# Designing a nanobody against a nucleotidyl transferase domain

The site on this polymerase nucleotidyl transferase domain-containing protein from Sphingomonadales posed a mixed chemical problem. Its helices and strands offered hydrophobic side chains, interspersed with charged ones, while a long loop exposed its backbone. A binder had to cover the nonpolar surface without depriving the polar groups of hydrogen-bond partners. All structures and binding effects described here were computed, not measured.

The target sequence: MTRILEVFGFGSFFRGAKDAKDIDILLIHQSSDPASCRFAIECKAHFQHHLPNVDVVMLSKTEEAQKQFIAKSGALGLGTIASKDSRMQVSNMARLIIRRNEITTEVPSC

The starting nanobody (VHH): QVQLVESGGGLVQAGGSLRLSCAASGALSSLNTATWFRQAPGKEREFVAAVDIGNGRTTYLPSVKGRFTISRDNAKNTVYLQMSSLKPEDTAVYYCGGIRLNSGPNGGLYFYWGQGTQVTVSS

Modelled complex:
Amino acid sequence: MTRILEVFGFGSFFRGAKDAKDIDILLIHQSSDPASCRFAIECKAHFQHHLPNVDVVMLSKTEEAQKQFIAKSGALGLGTIASKDSRMQVSNMARLIIRRNEITTEVPSC
Amino acid sequence: QVQLVESGGGLVQAGGSLRLSCAASGALSSLNTATWFRQAPGKEREFVAAVDIGNGRTTYLPSVKGRFTISRDNAKNTVYLQMSSLKPEDTAVYYCGGIRLNSGPNGGLYFYWGQGTQVTVSS
């Protein structure tokens, strides 16, 4: 059985603040059964290993529907982690997150 | 690469409506999320709205929820912010933005910003 974890970024880091010290991650797991919870906890630990100063919030889909955390925090979707090869997927995502770039469109003078 | 250009700003009376457009030069499908932010004079830039490009999920700043609607038109490669019931406190420069986790060459987390469009709401 393949489980999916939805990953979101929130807080000042994901709003582009240059002085952001914390990286805020939200993990949404599919259900509250023990296997789903263990998968999310394992992924949280992997994010904590790879990202400096990371804060991780975990919610089930049901808890998110009740709390509306995504809407209230302005969390932005970053993708998903599948239970197959989750260590590699988290490592790859964390590597991309830490390499932050900002691009502003310039208006041509001609 | 993605370039974002805002339009549709202007002067409007309180209670009025305005639609902002954000034209993209690259495919919107390359973004994870498209966003609107705003910045009033002397204040920090604040989040207004976002749409997840993959699943269409929208999120809103609580103070604009119910008054503002973010949407997209993939055929026109454009993101919109429909604003209604406008208040003087909505006065700001509105910026279209987006994020992408790029796994290709020069991979990383990319933030894209437009130049901004002024919205002024008079009482």
């Amino acid at each position: 059985m393949t489980r999916i974890l939805e990953v979101f970024g929130f807080g000042s880091f994901f709003r582009g603040a240059k002085d952001a010290k914390d990286i805020d991650i939200l993990l949404i797991h599919q259900s509250s059964d023990p296997a789903s919870c263990r998968f999310a906890i394992e992924c949280k630990a992997h994010f904590q290993h790879h990202l400096p100063n990371v804060d991780v919030v975990m919610l089930s889909k049901t808890e998110e529907a009740q709390k509306q955390f995504i809407a209230k925090s302005g969390a932005l979707g970053l993708g998903t982690i599948a239970s197959k090869d989750s260590r590699m997927q988290v490592s790859n995502m964390a590597r991309l997150i830490i390499r932050r770039n900002e691009i502003t469109t310039e208006v041509p003078s001609c | 690469q993605v370039q974002l250009v805002e339009s549709g700003g202007g002067l409007v009376q309180a209670g009025g409506s305005l639609r902002l457009s954000c034209a993209a030069s690259g495919a919107l499908s390359s973004l994870n999320t498209a966003t609107w932010f705003r910045q009033a004079p002397g204040k920090e830039r604040e989040f207004v709205a976002a749409v997840d490009i993959g699943n269409g999920r929208t999120t809103y700043l609580p103070s604009v929820k119910g008054r503002f609607t973010i949407s997209r038109d993939n055929a026109k490669n454009t993101v919109y912010l429909q604003m209604s019931s406008l208040k003087p406190e909505d006065t700001a420069v509105y910026y279209c933005g987006g994020i992408r986790l790029n796994s290709g060459p020069n991979g990383g987390l990319y933030f894209y910003w437009g130049q901004g469009t002024q919205v002024t709401v008079s009482s």

Residues are numbered sequentially along each chain, not by an antibody scheme. Each candidate carried mutations in the binder and was compared with the incumbent, the best design up to that point.

At the start, the binder's CDR1 lay against target residues Leu76 to Leu78, and its CDR2 reached Glu6, Ile70 and Ala71. CDR3 covered the target's Phe13, Phe14, Leu96 and Ile97 and paired with the loop beginning at Arg99.

## CDR3 and the neighbouring CDR2 loop

The first candidate, N102A, left the modelled interaction essentially unchanged. This CDR3 position only grazed target Leu96, whether as asparagine or alanine, so the amide apparently contributed little. The starting design remained the incumbent.

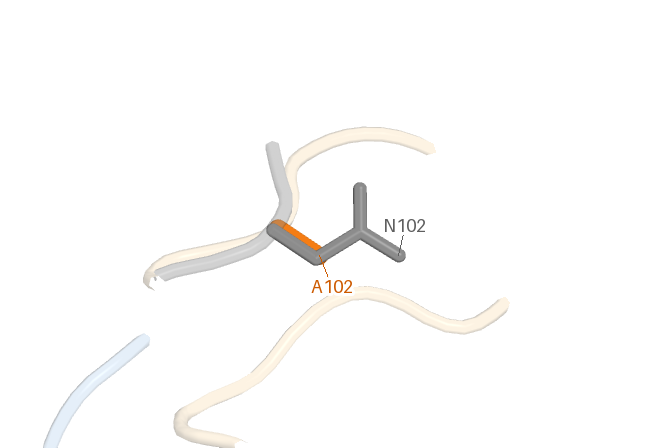
N102A, with no target residue near enough to draw; close-ups show old side chains in gray, new ones in orange and target residues in blue. These views use one predicted model apiece and draw its polar contacts as dashes; only those that persist from model to model count as bonds in the text.

With L109G, also in CDR3, the modelled interaction became stronger, and this candidate became the incumbent. Leucine had packed against target Phe13, Phe14, Ile97 and Arg100. Glycine gave up that packing and the backbone hydrogen bonds to target Leu96 and Arg99, but stayed bonded to Asn101. Meanwhile, binder Ile99 reached target Leu78, binder Phe111 reached Phe13, and binder Arg45 bonded to the backbone of Arg15. The neighbours may have settled differently, although the contacts did not clearly explain why shedding hydrophobic packing helped.

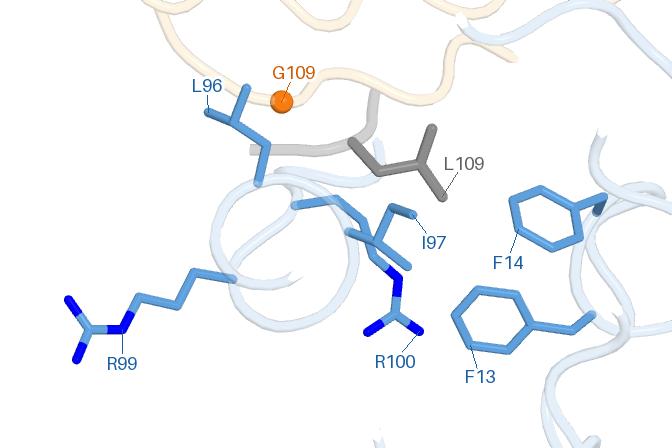
L109G beside target Phe13, Phe14, Leu96, Ile97, Arg99 and Arg100.

G54S made no appreciable difference to the predicted interaction and was not kept. Neither glycine nor serine at this CDR2 position made lasting contact with the target.

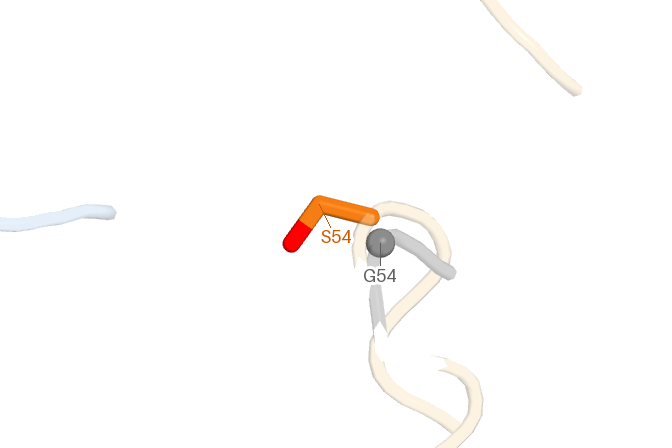
G54S, with no target residue within drawing distance.

The modelled interaction also held level with L101M, so leucine stayed. Both side chains packed against target Leu78, Leu96 and Ile97, suggesting that this CDR3 position could accept either flexible, nonpolar shape. An added backbone hydrogen bond between binder Gly109 and target Leu96 brought no evident benefit.

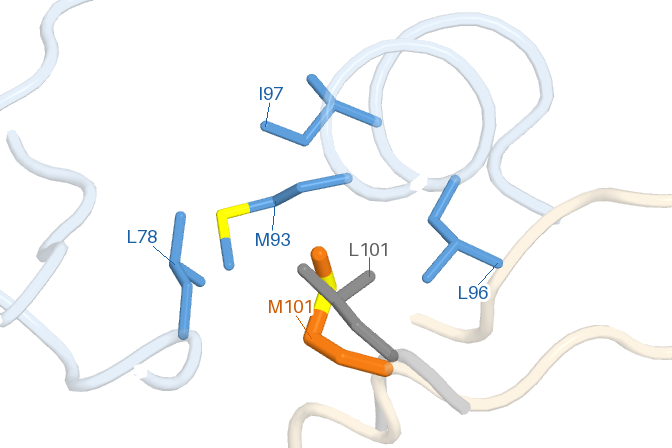
L101M among target Leu78, Met93, Leu96 and Ile97.

D52L/F111I made the modelled interaction far weaker and was discarded. In the incumbent, CDR2's Asp52 had no persistent target contact, whereas CDR3's Phe111 packed against target Phe13, Phe14, Arg100 and Glu102 and paired its backbone with Asn101 and Ile103. The mutant could not be placed reliably on the target, leaving no new contacts to interpret and no way to apportion blame.

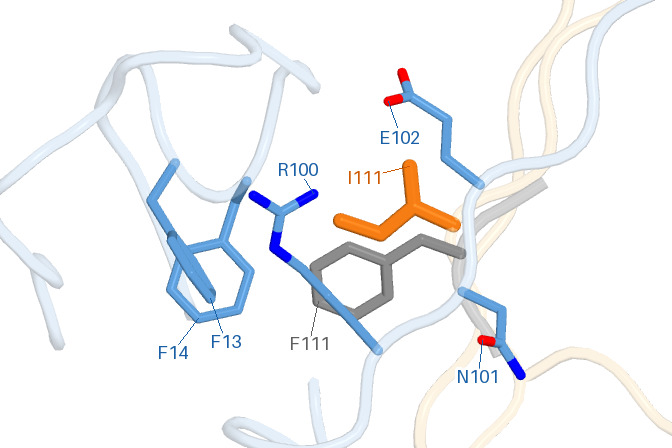
The F111I mutation of D52L/F111I, with target Phe13, Phe14, Arg100, Asn101 and Glu102.

G107P/F111I strengthened the modelled interaction, and both mutations entered the incumbent. Binder Gly107 had lacked a stable contact, and proline only brushed target Leu96 and Arg99, though its ring may have restrained CDR3. Ile111 kept the backbone pairing and the packing against target Phe14 and Arg100, exchanging Phe13 and Glu102 for Arg15 and Gly16. Binder Ile99 also reached target Phe14. Isoleucine's branched side chain suits an extended backbone, but neither mutation was tested alone, so the credit belonged to the pair.

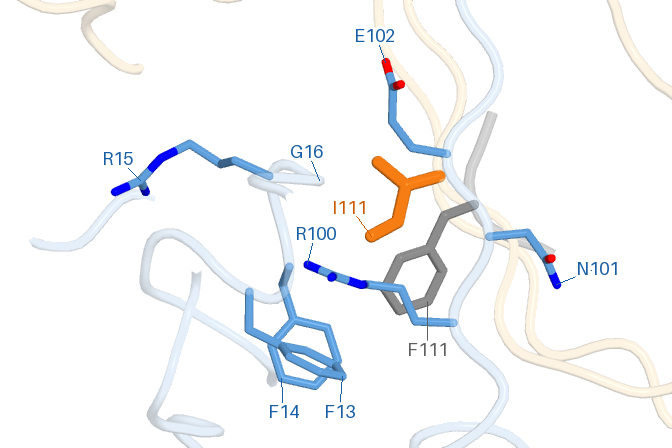
The F111I mutation of G107P/F111I, with target Phe13, Phe14, Arg15, Gly16 and Arg100 to Glu102.

## The target's strands and hydrophobic patch

Under R57Y, the modelled interaction weakened sharply, and arginine was retained. Arg57 in CDR2 had formed a salt bridge with target Glu6. Tyrosine hydrogen-bonded to that glutamate and packed against it, Ile4 and Thr80, but offered no positive charge. The binder shifted, pulling its Thr33 and Thr35 off target Leu76 and its Phe37 off Arg15. The charge pair had probably helped hold the whole binder in position.

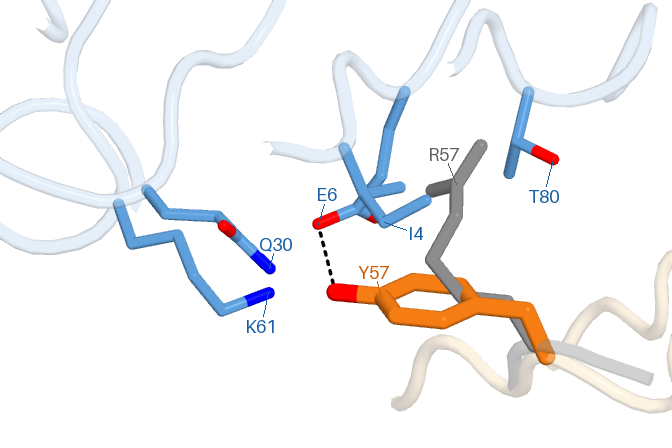
R57Y with target Ile4, Glu6, Gln30, Lys61 and Thr80, the old binder superimposed on the new pose.

G109L produced a stronger modelled interaction and was carried forward. Glycine by then made backbone hydrogen bonds with target Leu96, Arg99 and Asn101. Leucine preserved these and restored packing against Phe13, Phe14, Ile97 and Arg100, while binder Tyr95 and Trp113 gained contact with target Pro108 and Val107, respectively.

This reversed an earlier accepted mutation, but in a loop that now contained Pro107 and Ile111. The value of leucine therefore seemed to depend on its neighbours; perhaps it fitted better beside isoleucine than beside the bulkier phenylalanine.

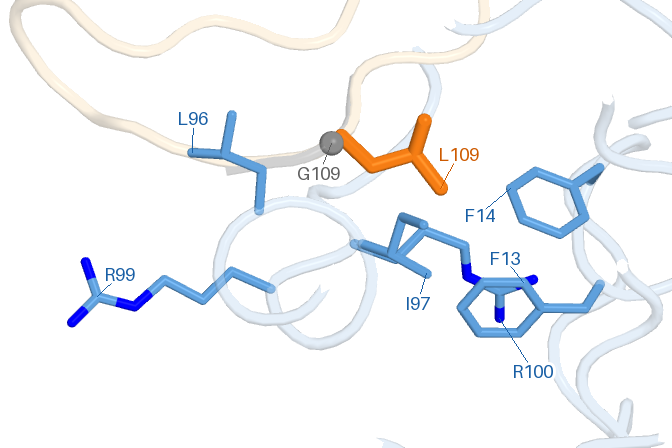
G109L beside target Phe13, Phe14, Leu96, Ile97, Arg99 and Arg100.

N55S neither strengthened nor weakened the modelled interaction, and the incumbent stood. This CDR2 position had no consistent target contact with either residue. Farther away, binder Ile111 and Trp113 gained backbone bonds to target Thr104 while packing on Val107 and Pro108 was lost, with no net effect.

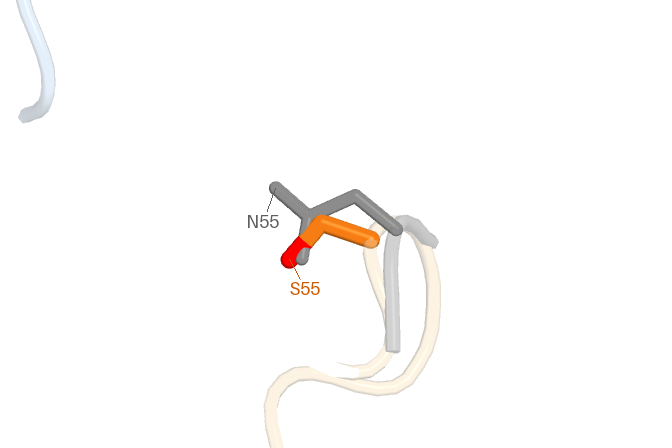
N55S, with no target residue close enough to show.

The predicted interaction was about the same with T33S, which was not adopted. In CDR1, serine preserved threonine's hydrogen bond to the backbone of target Gly77 but lost its packing against Leu76. The hydroxyl was evidently sufficient here, and the methyl group dispensable.

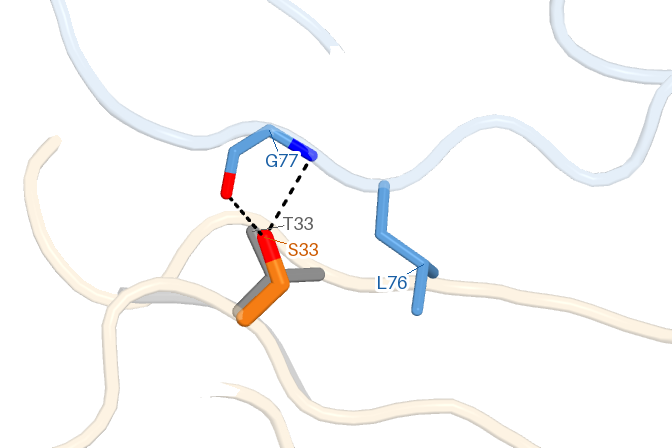
T33S next to target Leu76 and Gly77.

L109F weakened the modelled interaction, so leucine remained. Phenylalanine kept the backbone bonds and the packing against target Phe14, Ile97 and Arg100, but lost Phe13. Binder Ile99 also lost contact with target Phe14 and Leu78. A rigid ring may have fitted this shared space poorly, disturbing its neighbour despite being suitably hydrophobic.

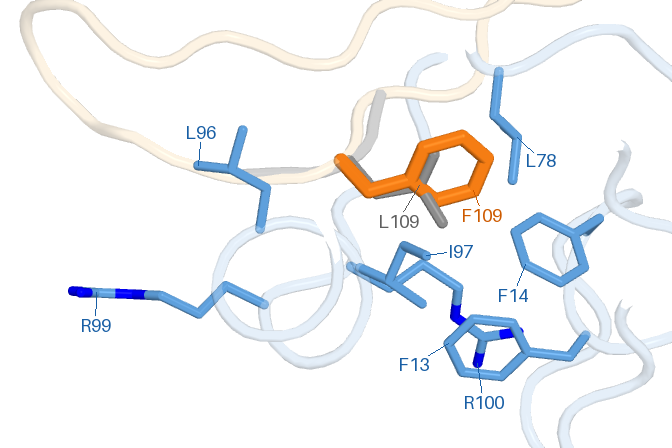
L109F with target Phe13, Phe14, Leu78, Leu96, Ile97, Arg99 and Arg100.

T33S/D52L left the modelled interaction at the incumbent's level and was set aside. Binder Ser33 again bonded to target Gly77 and lost Leu76. Leu52, unlike aspartate, packed against target Glu6, Gly77 and Gly79, while binder Phe37 traded target Arg15 for Leu76. Extra contact thus did not guarantee improvement. Since both Leu52 and Ile111 were present here, their earlier failure together apparently depended on the surrounding sequence.

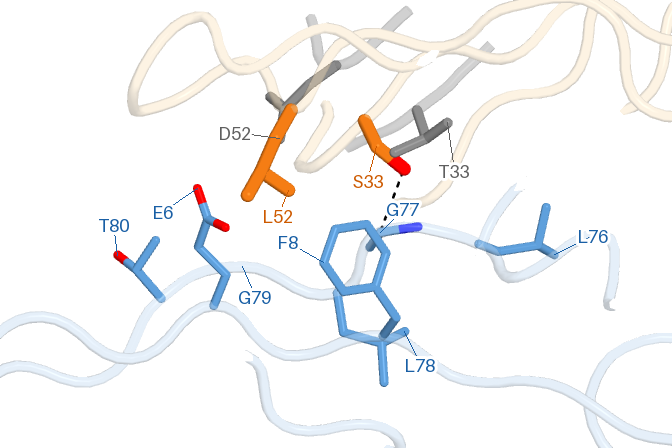
T33S/D52L with target Glu6, Phe8 and Leu76 to Thr80.

## The target's long loop and the interface rim

A much weaker modelled interaction followed Y110M/I111Y, and the pair was rejected. Binder Tyr110 had packed against target Asn101, whereas methionine lay against Ile103. Tyr111 kept isoleucine's contacts with target Phe14, Arg15 and Arg100, added Phe13 and Gly16, and hydrogen-bonded to the Phe13 backbone. However, binder Ile99 lost target Leu78, binder Leu101 lost Ile97, and binder Trp113 lost its bond to Arg15. Crowding by the new ring was plausible, but the loss of Tyr110 could also have been responsible.

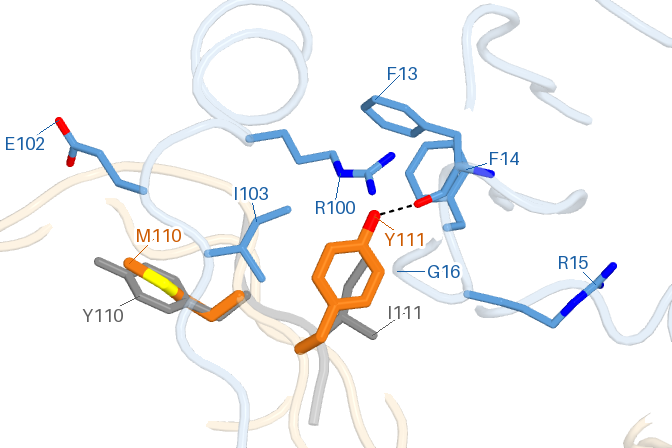
Y110M/I111Y with target Phe13 to Gly16, Arg100, Glu102 and Ile103.

T58E had no clear effect on the predicted interaction and was dropped. Although it lay between the binder's contacting residues Arg57 and Thr59, neither threonine nor glutamate engaged the target persistently, so the added charge had no apparent partner there.

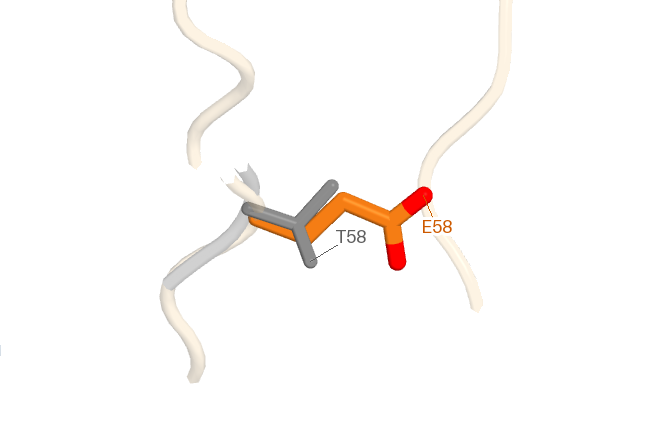
T58E, with no target residue near enough to appear.

The modelled interaction grew weaker with G108T, and glycine was kept. This CDR3 residue had skimmed target Leu96, Arg99 and Asn101, and threonine added only a light touch on Arg100. Despite some new contacts elsewhere, binder Asn32 lost its hydrogen bond to the backbone of target Leu78, and binder Ile99 lost Phe14. Glycine may have allowed a backbone conformation that branched threonine could not easily adopt.

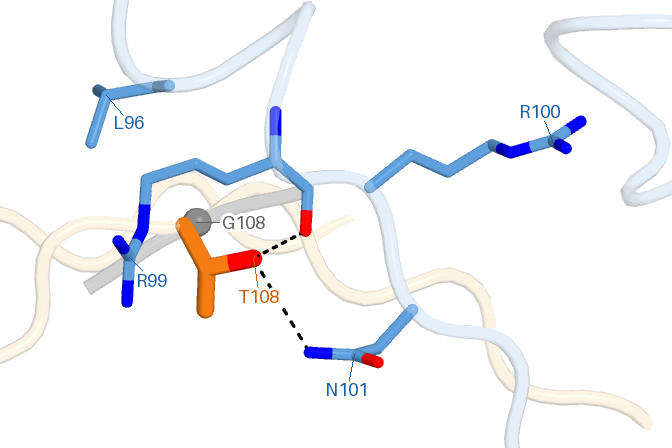
G108T alongside target Leu96, Arg99, Arg100 and Asn101.

S103P scarcely altered the modelled interaction and was not retained. Serine and proline both made only glancing contact with target Leu96. This part of CDR3 apparently tolerated a restricted backbone without benefiting from it.

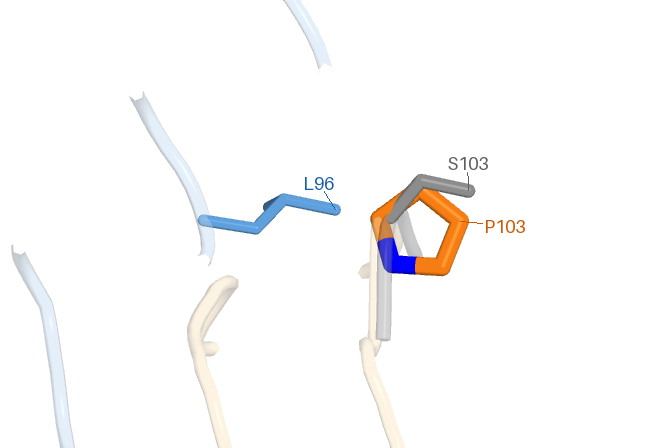
S103P near target Leu96.

G54S, tried again in the current incumbent, once more left the predicted interaction unchanged. Neither residue held a contact with the target, and glycine stayed.

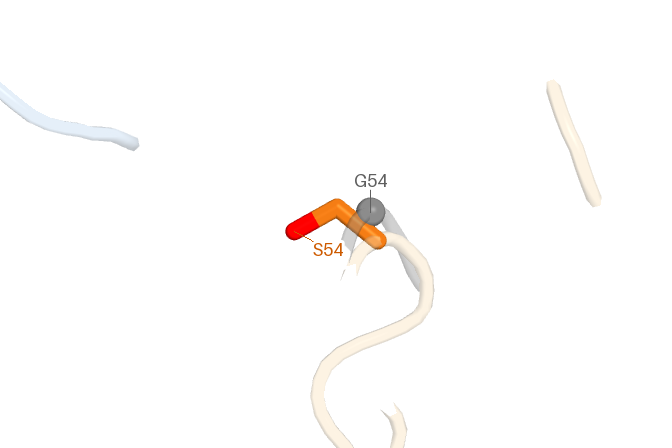
G54S in the later background, with no target residue in drawing range.

## CDR3 side chains around target Leu78

With I99L, the modelled interaction was comparable to the incumbent's, so isoleucine remained. Leucine preserved packing against target Leu76 and Leu78 but lost Phe14. That contact had also disappeared in some weaker candidates, and this result suggested that its loss alone did not explain them.

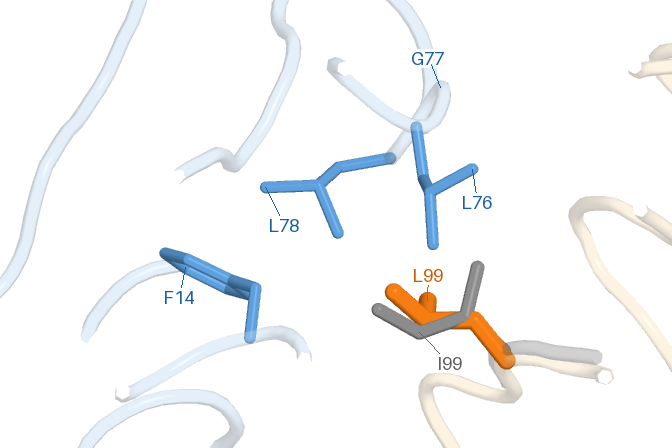
I99L with target Phe14, Leu76, Gly77 and Leu78.

L101I brought no real change in the predicted interaction and was not adopted. Leucine had packed against target Leu78, Met93, Leu96 and Ile97, while isoleucine reached only Leu78 and Leu96. Like methionine earlier, it suggested that nonpolar character mattered more here than exact shape.

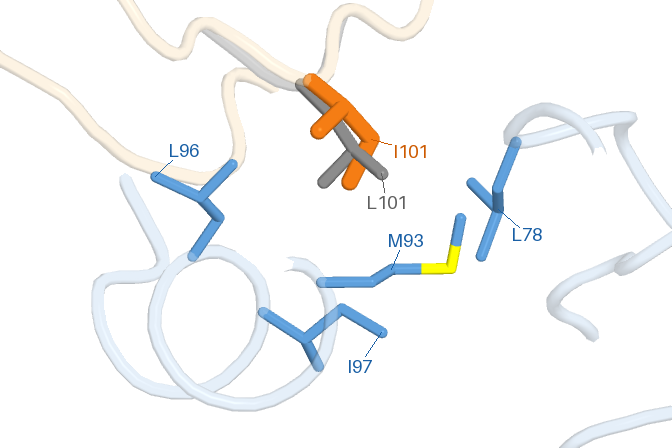
L101I among target Leu78, Met93, Leu96 and Ile97.

## What the target asked of a binder

The best design was the incumbent established by G109L. Because position 109 had returned to leucine, it differed from the start only by G107P/F111I. Its modelled interaction was far stronger than the starting design's, and its interface was predicted with confidence.

The final sequence: QVQLVESGGGLVQAGGSLRLSCAASGALSSLNTATWFRQAPGKEREFVAAVDIGNGRTTYLPSVKGRFTISRDNAKNTVYLQMSSLKPEDTAVYYCGGIRLNSGPNPGLYIYWGQGTQVTVSS

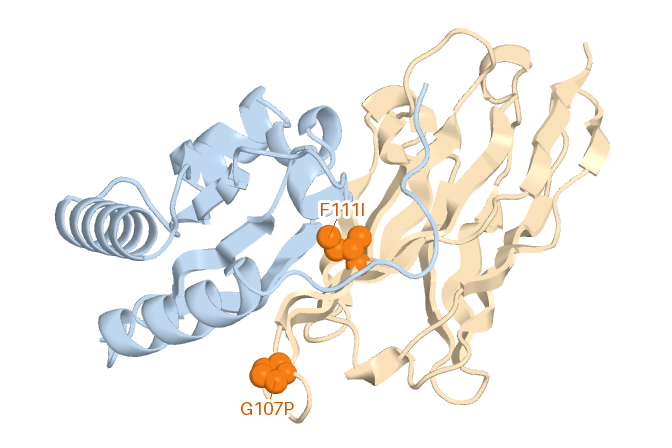
The final complex, with the target in pale blue, the binder in pale orange and the side chains that differ from the start as orange spheres.

The predictions favored aliphatic side chains across the target's hydrophobic patch: isoleucine or leucine at binder position 99, and leucine, methionine or isoleucine at 101. They also favored Ile111 together with Pro107, and in that setting Leu109, whose backbone paired with target Leu96, Arg99 and Asn101. Binder Tyr110 and Trp113 lay along the target's long loop, though neither was mutated alone.

Toward the target's strands, the predictions favored a positive charge at binder position 57, opposite Glu6, and accepted either small hydroxyl-bearing residue at 33, beside Gly77. The substitutions tried at binder positions 54, 55, 58, 102 and 103 made little difference. The changes to avoid were tyrosine at 57, threonine in place of Gly108, phenylalanine at 109, the Y110M/I111Y pair, and D52L/F111I in the loop containing Gly107 and Gly109. Above all, the predictions favored CDR3 side chains that fitted with their neighbours, since more contact at a single position did not ensure a stronger modelled interaction.